# Sequence changes in a minibinder against a bacterial antitoxin

The target is a bacterial antitoxin.

Target sequence: MLRREYKLFKSVENRNALTVLYNREDYKIITTFMITEVTDFYLDVREALESVISGSMEEYAFDGNLLGIEIGKEITEVYFQFEEEILGGPCFIPTNELYKLVLEWKEMEDKMHRGEDIFPVILED

Starting binder sequence: MRKNRFDEENADVETLKKMLKNRKGALERIEAAIEQDDEEDPVELAKLLKIVVQKLIKRLEKKLAAQ

Co-folded model of the target and the binder:
């Protein structure tokens, strides 16, 4: 049972920014991936995941700003590109689970940008 | 085939500028998360990440200034 809490915070420039809290300690790197990579590269991340899920690719790797993912058919490795010994990881997450979380993040991000007054949002499977 | 968006060693100037913009945005979001986190949560990962990102930003700025 994965609990996700989406909430807003103010960036340095006083703009709304989105974060997500998971009820798994090992998913803190997944939160970081959403904030640093999915925000900037949603289409690239989605297409990379879809290419492996659909079977078009056996595997695919994507490196973003700070983190990267190595996508397998069943399991995706999420890792820091730099200073891994200090920052920790990797996290191994079911590929379909990561895909659903990426889509959900984008949905919540879009709602935030539309100004919807729904936050915090708490979801559970 | 690995898609490496941050091949800093071989990137052209336009790619380096985009990398810099993206890393500055990431730093901004990391700093905001640190400010909004309560003191009972381990903030250490976010603080360490801030330090690493600041170092990466300075390295990019130095490389761009050398162009």
């Amino acid at each position: 049972m994965l609990r996700r809490e989406y909430k807003l915070f103010k960036s340095v420039e006083n703009r709304n920014a989105l974060t997500v809290l998971y009820n798994r300690e090992d998913y803190k790197i997944i939160t970081t991936f959403m904030i640093t990579e999915v925000t900037d590269f949603y289409l690239d991340v989605r297409e990379a995941l879809e290419s492996v899920i659909s079977g078009s690719m056996e595997e695919y790797a994507f490196d973003g700003n700070l983190l990267g993912i190595e996508i397998g058919k069943e399991i995706t490795e999420v890792y820091f590109q730099f200073e891994e010994e200090i920052l920790g990881g990797p996290c191994f997450i079911p590929t379909n689970e990561l895909y659903k979380l990426v889509l959900e993040w984008k949905e919540m991000e879009d709602k935030m940008h539309r100004g919807e007054d729904i936050f915090p949002v708490i979801l559970e499977d | 085939m690995r898609k490496n968006r941050f091949d800093e060693e071989n990137a052209d100037v336009e790619t380096l500028k985009k990398m810099l913009k993206n890393r500055k945005g990431a730093l901004e979001r990391i700093e905001a998360a640190i400010e909004q986190d309560d003191e009972e949560d381990p903030v250490e990962l976010a603080k360490l990440l801030k330090i690493v990102v600041q170092k990466l930003i300075k390295r990019l700025e130095k490389k761009l200034a050398a162009q």

All structures and binding outcomes here are computed predictions, not measurements.

## Design 1

Q: What does p.Arg5Glu/p.Val53Pro do to the starting binder?

A: The pair is predicted to be tolerated, and the start remains the incumbent. In the loop after the binder's strand, Arg5 forms a salt bridge with target Asp44 and touches Phe62. Glu5 adds contacts with target Phe41, Asp63 and Gly64, but puts a negative charge beside Asp44, which may offset them. In the second helix, Pro53 meets target Leu66 as valine does.

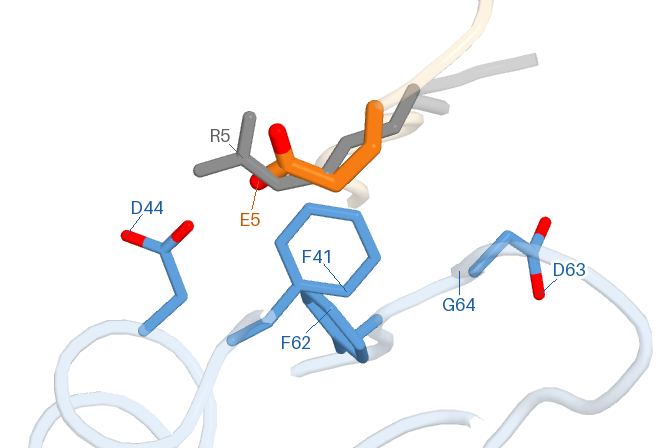
Binder p.Arg5Glu near target Phe41, Asp44 and Phe62, with the old side chain gray, the new one orange and target residues blue. Only one of the repeated predictions is pictured each time, with dashes for its possible hydrogen bonds; some don't hold up in repeat predictions, and the text doesn't count them.

## Design 2

Q: How does p.Asn22Gly/p.Val52Ala compare with the start?

A: By the model, it is about as likely to bind, so the incumbent stays. Binder Asn22, in the first helix, only grazes the target and has little contact to lose. In the second helix, shortening Val52 to alanine keeps target Glu83 within reach but gives up Leu87, a contact that appears dispensable here.

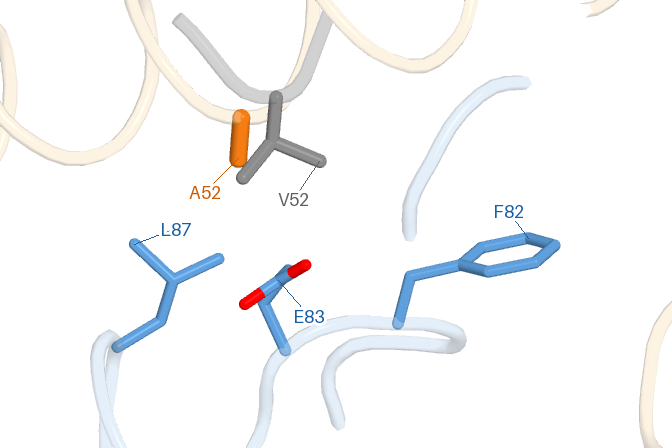
Binder p.Val52Ala beside target Phe82, Glu83 and Leu87.

## Design 3

Q: What follows from p.Arg5Met/p.Gln36Arg?

A: This pair is predicted to be highly advantageous and becomes the incumbent. Binder Met5 trades arginine's salt bridge for a place against target Phe41, Asp44, Phe62 and Gly64, with a backbone hydrogen bond to Asp63. A flexible, uncharged side chain plausibly suits this aromatic patch, reaching it without glutamate's repulsion. In the first helix, Arg36 keeps target Phe9 and adds a hydrogen bond to the Lys10 backbone. Either change could contribute.

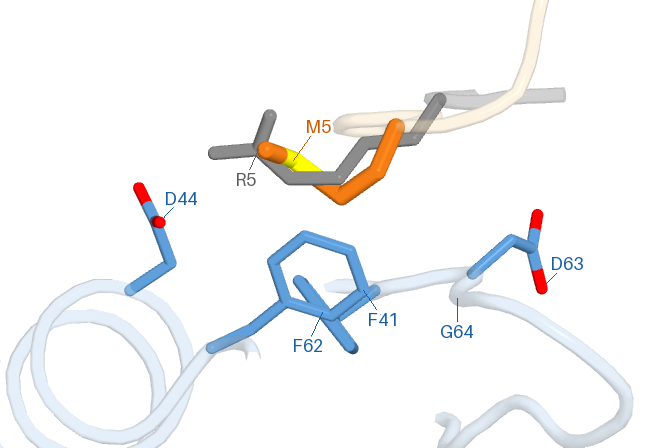
Binder p.Arg5Met among target Phe41, Asp44, Phe62, Asp63 and Gly64.

## Design 4

Q: How does the incumbent respond to p.Lys3Val/p.Arg23Met?

A: The changes are predicted to be harmful and are dropped. On the binder's strand, Val3 preserves the backbone pairing with target Ala61 and Asp63 but cannot make lysine's salt bridge to Asp44. In the first helix, Met23 reaches target Leu66 while losing arginine's hydrogen bond to the Asn65 backbone. The added nonpolar contact seems too little to replace these polar ones.

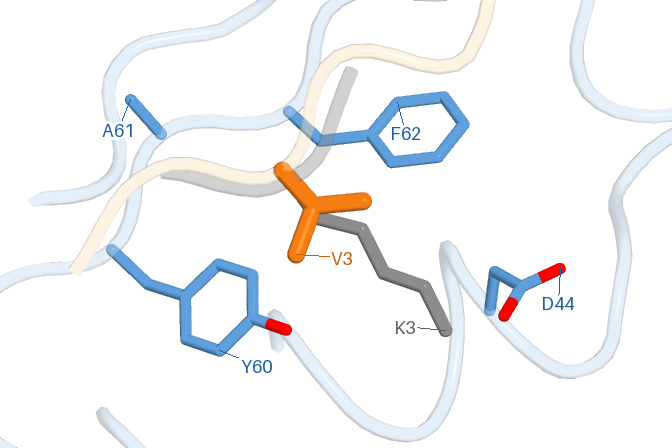
Binder p.Lys3Val with target Asp44, Tyr60, Ala61 and Phe62.

## Design 5

Q: What is the effect of p.Arg36Gln/p.Pro42Tyr?

A: It is predicted to be helpful, and this design takes over as incumbent. Early in the binder's second helix, Pro42 hardly reaches target Lys28, whereas the larger Tyr42 lies against Lys28 and Thr31 and hydrogen-bonds to Thr32. The restored Gln36 retains target Phe9 and the bond to the Lys10 backbone. The contacts suggest tyrosine fills unused space, though its effect is not isolated.

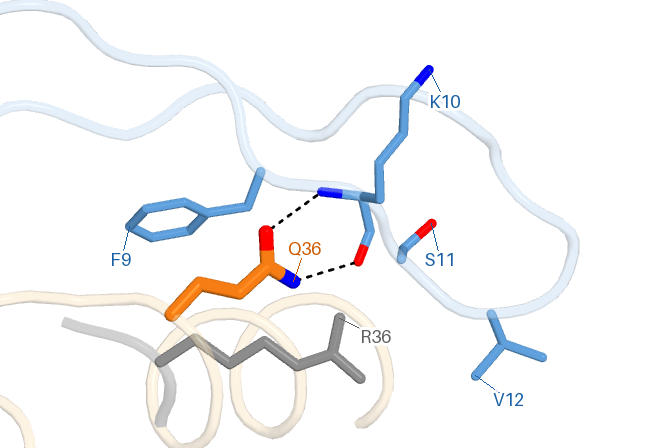
Binder p.Arg36Gln alongside target Phe9, Lys10, Ser11 and Val12.

## Design 6

Q: Where does p.Lys3Gly/p.Leu48Val leave the binder?

A: It is less likely to bind, by the model, and the incumbent stands. Binder Gly3 loses lysine's salt bridge to target Asp44, its contact with Tyr60 and its backbone bond to Asp63. Glycine's flexibility may also loosen the strand. In the second helix, Val48 touches target Leu87 where leucine touches Ile86. Together with design 4, this suggests that Lys3 matters.

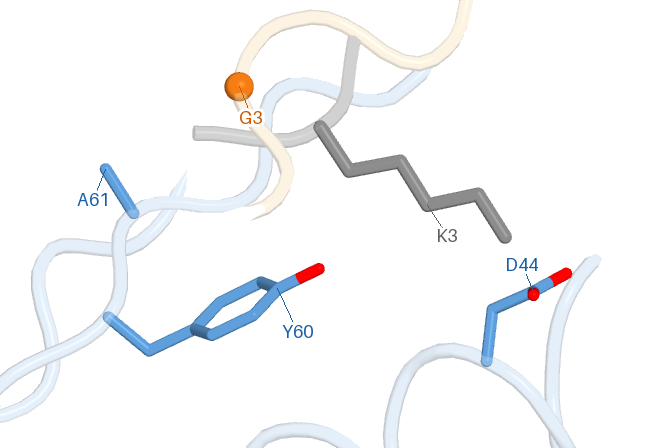
Binder p.Lys3Gly facing target Asp44, Tyr60 and Ala61.

## Design 7

Q: How does p.Ala33Val/p.Leu49Val fare?

A: The combination is predicted to be advantageous, making it the new incumbent. In the binder's first helix, Val33 offers target Phe9 more nonpolar surface than alanine. In the second, Val49 keeps target Phe80 and exchanges Thr32 and Leu87 for Leu66. Binder Tyr42 also gains target Leu21 and switches its hydrogen bond from Thr32 to the Tyr22 backbone. The helices may sit more snugly, but neither valine can be credited alone.

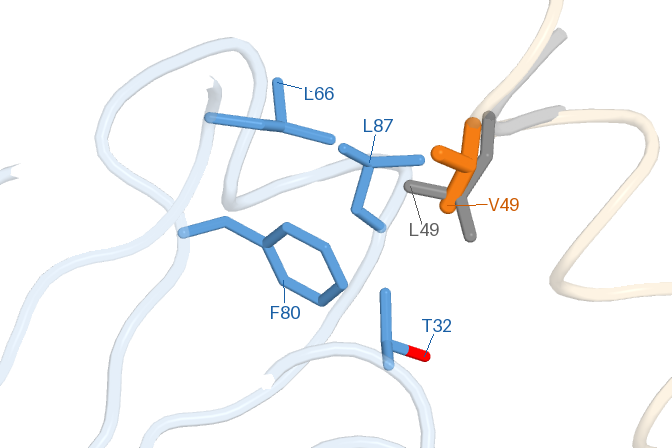
Binder p.Leu49Val amid target Thr32, Leu66, Phe80 and Leu87.

## Design 8

Q: What happens with p.Phe6Trp/p.Asp41Pro?

A: The prediction is a damaging effect, so neither change is kept. Binder Phe6, in the loop, rests against target Phe41, Gly64 and Asn65, while the bulkier Trp6 only skims the last two. In the second helix, Pro41 removes a negative charge near target Glu25, touches Leu21 and makes a backbone hydrogen bond to Lys28. Those apparent gains may be outweighed by a poorer loop fit.

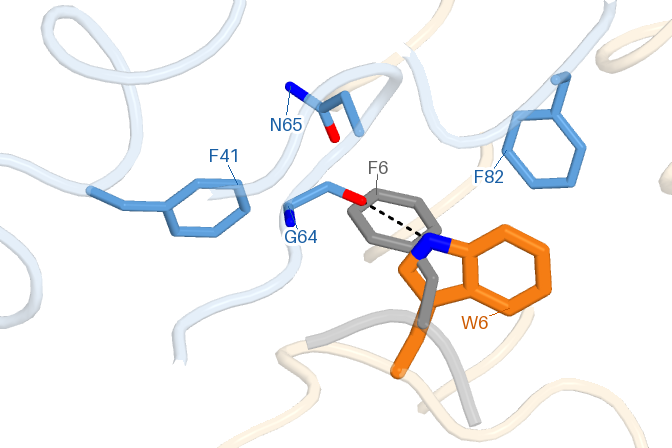
Binder p.Phe6Trp near target Phe41, Gly64, Asn65 and Phe82.

## Design 9

Q: What does the model make of p.Ala32Phe/p.Tyr42Ile?

A: The pair is predicted to be harmless, without displacing the incumbent. In the binder's first helix, Phe32 adds target Ala17 to alanine's contacts with Phe9 and Ser11. Binder Ile42 holds on to target Leu21 and Thr31 but loses Lys28 and the bond to Tyr22. Nonpolar contact may suffice at position 42, or Phe32 may mask a loss.

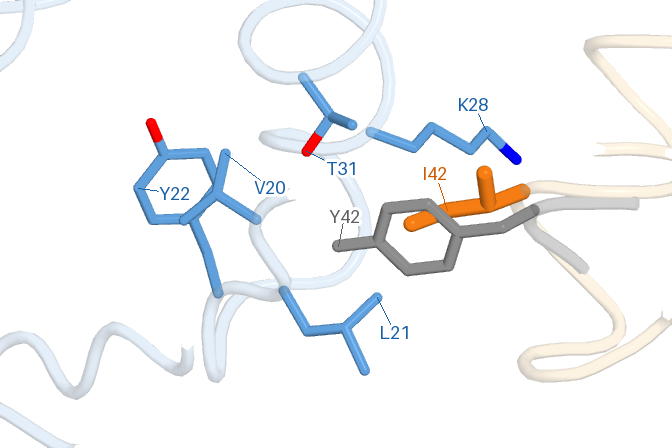
Binder p.Tyr42Ile beside target Leu21, Tyr22, Lys28 and Thr31.

## Design 10

Q: How does p.Asn4Ile/p.Phe6Trp compare with the incumbent?

A: The model finds it less likely to bind, and it is set aside. On the binder's strand, Ile4 largely loses asparagine's contact with target Asp63, a charged partner for which a nonpolar group is probably ill suited. Binder Trp6 keeps target Phe41 and hydrogen-bonds to Asn65 but leaves Gly64. Binder Asn22 also loses target Phe41. Either change could be responsible.

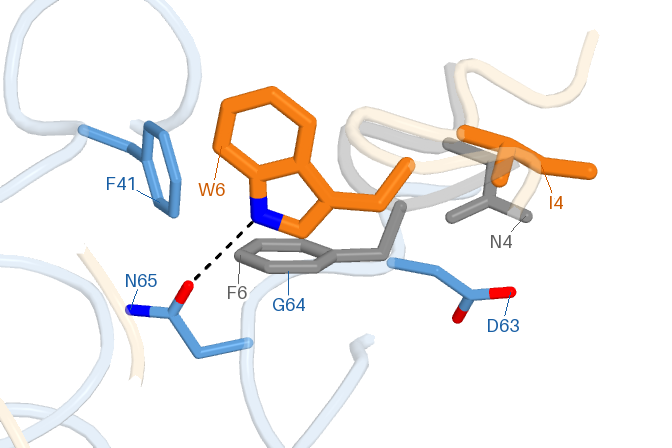
Binder p.Asn4Ile/p.Phe6Trp with target Phe41, Asp63, Gly64 and Asn65.

## Design 11

Q: What comes of p.Tyr42Leu/p.Leu56Asn?

A: These changes are predicted to be severely damaging, and the incumbent remains. Of tyrosine's target partners, binder Leu42 keeps only Thr31, missing the Leu21 contact that isoleucine preserves. Farther along the second helix, polar Asn56 scarcely meets target Phe82, the ring that Leu56 covers. Binder Phe6 also loses target Gly64 and Asn65. Weakening separate parts of the interface at once may explain the size of the drop.

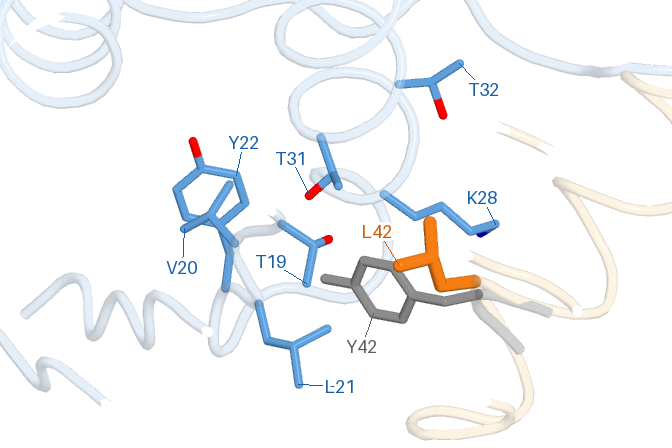
Binder p.Tyr42Leu among target Leu21, Tyr22, Lys28, Thr31 and Thr32.

## Design 12

Q: What does p.Gln36Ala/p.Leu56Pro do?

A: Predicted binding is essentially unchanged, as is the incumbent. Binder Ala36 still touches target Phe9, so glutamine's amide appears unnecessary. Binder Pro56 maintains leucine's contact with target Phe82, which binder Val52 now joins. Proline usually strains a helix, but its nonpolar ring may serve adequately against this aromatic partner.

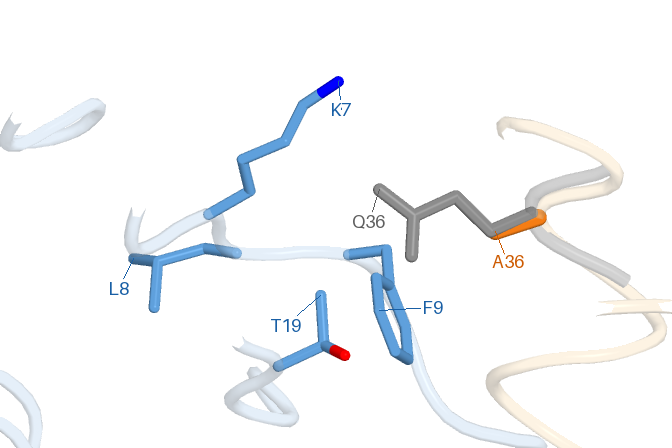
Binder p.Gln36Ala near target Lys7, Leu8, Phe9 and Thr19.

## Design 13

Q: How is p.Gln36Glu/p.Glu44Ala judged?

A: It is predicted to be tolerated but is not carried forward. Binder Glu36 lies against target Phe9 just as glutamine does, and position 44, in the second helix, makes no lasting target contact with either side chain. The salt bridge to target Lys7 passes from binder Asp38 to Asp37, apparently an even exchange.

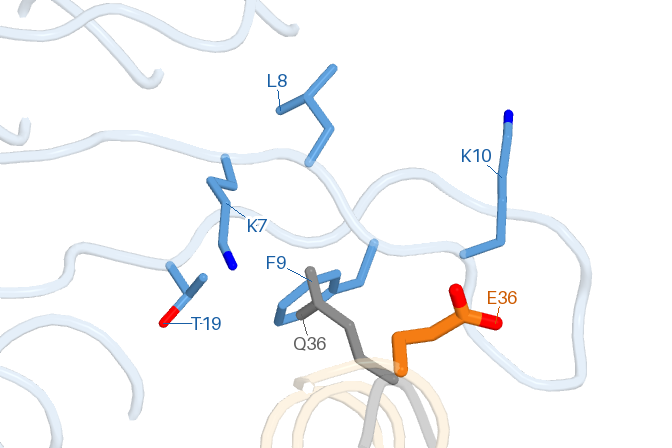
Binder p.Gln36Glu beside target Lys7, Phe9 and Lys10.

## Design 14

Q: What is the outcome of p.Arg29Trp/p.Ile30Tyr?

A: The model treats it as neutral, leaving the incumbent in place. In the binder's first helix, Trp29 gives up arginine's salt bridge to target Asp40 and bond to the Ile35 backbone, while reaching Ala17, Leu18, Trp105 and Met112. Binder Ile30 simply touches target Thr36, whereas Tyr30 hydrogen-bonds to it and to the Thr32 backbone. However, binder Phe6 loses its target contacts, which may cancel the gains.

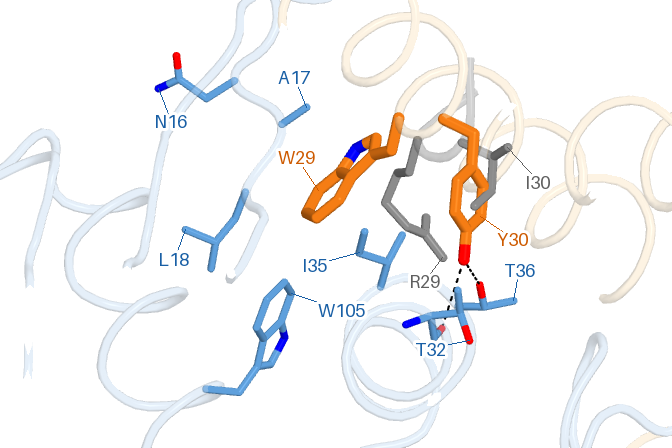
Binder p.Arg29Trp/p.Ile30Tyr with target Ala17, Leu18, Thr32, Ile35, Thr36 and Trp105.

## Design 15

Q: How does the binder fare with p.Phe6Trp/p.Asp41Ser?

A: The pair is predicted to be harmful and is not adopted. Here binder Trp6 retains target Phe41, Gly64 and Asn65, even adding a hydrogen bond to the Gly64 backbone. Binder Ser41 only brushes target Lys28, which aspartate contacts, and binder Asn22 loses target Phe41. Tryptophan's own contacts do not explain the decline, but it recurs with different partner changes, suggesting that the larger ring is a liability.

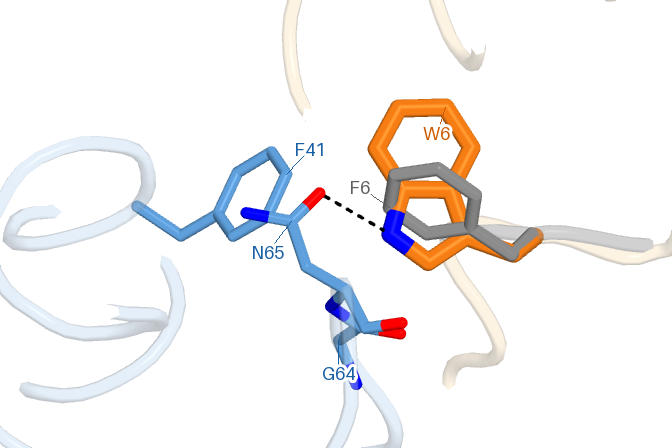
Binder p.Phe6Trp against target Phe41, Gly64 and Asn65.

## Design 16

Q: What results from p.Phe6Gln/p.Val49Thr?

A: Binding becomes less likely, by the model, so the incumbent holds. Binder Gln6 keeps none of phenylalanine's persistent contacts. Binder Thr49 is shaped like valine but brings a hydroxyl to target Leu66 and Phe80, and makes only glancing contact with them. Binder Met1 also loses target Met57, Tyr60 and Ala61. Both changes put polar groups at largely nonpolar sites, a plausible cause.

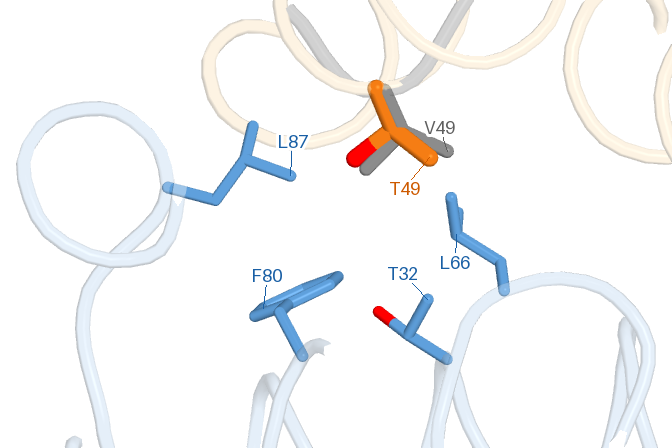
Binder p.Val49Thr amid target Thr32, Leu66, Phe80 and Leu87.

## Design 17

Q: Where does p.Arg29Val/p.Leu48Trp stand?

A: It is predicted to be harmless, with no gain to carry forward. Binder Val29 touches target Ala17 and Ile35 without arginine's polar bonds, again suggesting that the Asp40 salt bridge is replaceable. Binder Asn22 gains a hydrogen bond to target Asn65, which may compensate. Binder Trp48 meets target Ile86 as leucine does, finding no new partner for its extra bulk.

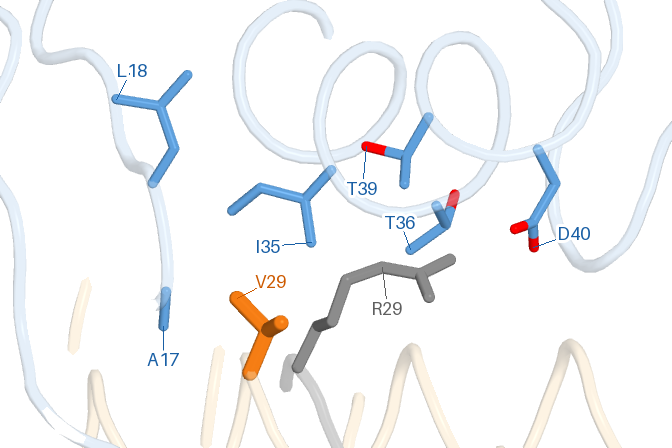
Binder p.Arg29Val near target Ala17, Ile35, Thr39 and Asp40.

## Design 18

Q: What effect does p.Arg29Asn/p.Gln36Trp have?

A: The model rates it about as likely to bind as the incumbent, which stays. Binder Asn29 preserves arginine's contact with target Ile35 and the hydrogen bond to its backbone, but loses Thr39 and Asp40. Binder Trp36 keeps target Phe9 and adds a bond to the Lys10 backbone. Both positions appear to accept varied chemistry.

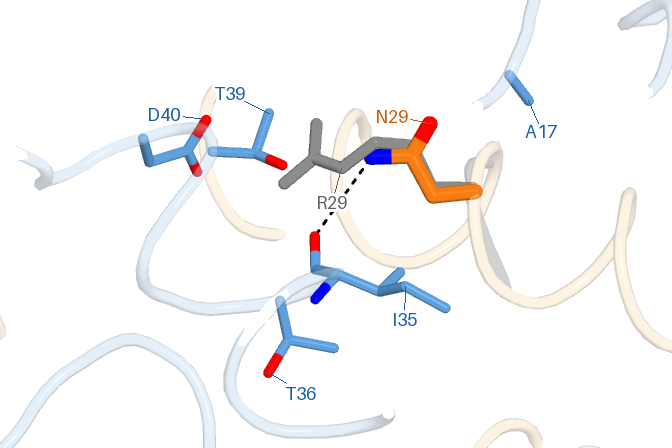
Binder p.Arg29Asn beside target Ile35, Thr36, Thr39 and Asp40.

## What this target wants from a binder

The best overall is design 7, which carries p.Arg5Met/p.Ala33Val/p.Pro42Tyr/p.Leu49Val relative to the start. By the model it is far more likely to bind than the start, and its interface is predicted with confidence.

Final binder sequence: MRKNMFDEENADVETLKKMLKNRKGALERIEAVIEQDDEEDYVELAKLVKIVVQKLIKRLEKKLAAQ

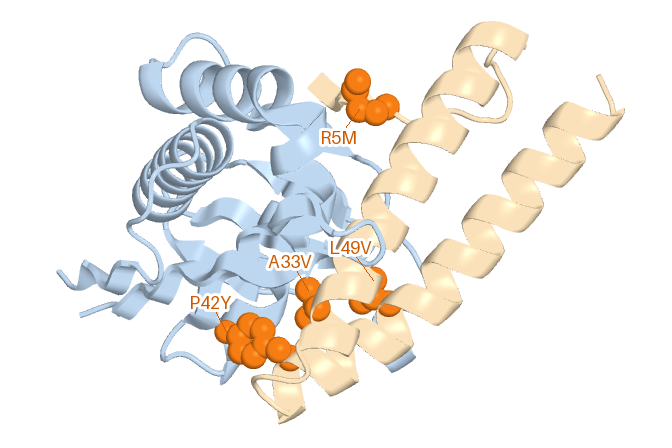
The final complex, with the target pale blue, the binder pale orange and side chains that differ from the start as orange spheres.

Because the changes come in pairs, preferences at single positions are inferences. The predictions favor a binder strand that pairs with the backbone of target Ala61 and Asp63 and supplies positive charges: Arg2 for target Asp63 and Glu70, and Lys3 for target Asp44. In the following loop, they favor uncharged Met5 and aromatic Phe6 around target Phe41 and Gly64.

Along the helices, they favor mostly nonpolar contact: binder Val33 on target Phe9, Val49 on target Leu66 and Phe80, and Leu56 on target Phe82. Binder position 42 appears to need a side chain that reaches across the patch around target Leu21 and Thr31, as tyrosine and isoleucine can. Binder positions 29 and 36 are permissive, with every variant retaining target Ile35 and Phe9, respectively.

The predictions argue against removing binder Lys3, putting tryptophan or glutamine at position 6, and placing polar side chains at 49 or 56. The combination of Leu42 and Asn56 is especially disfavored.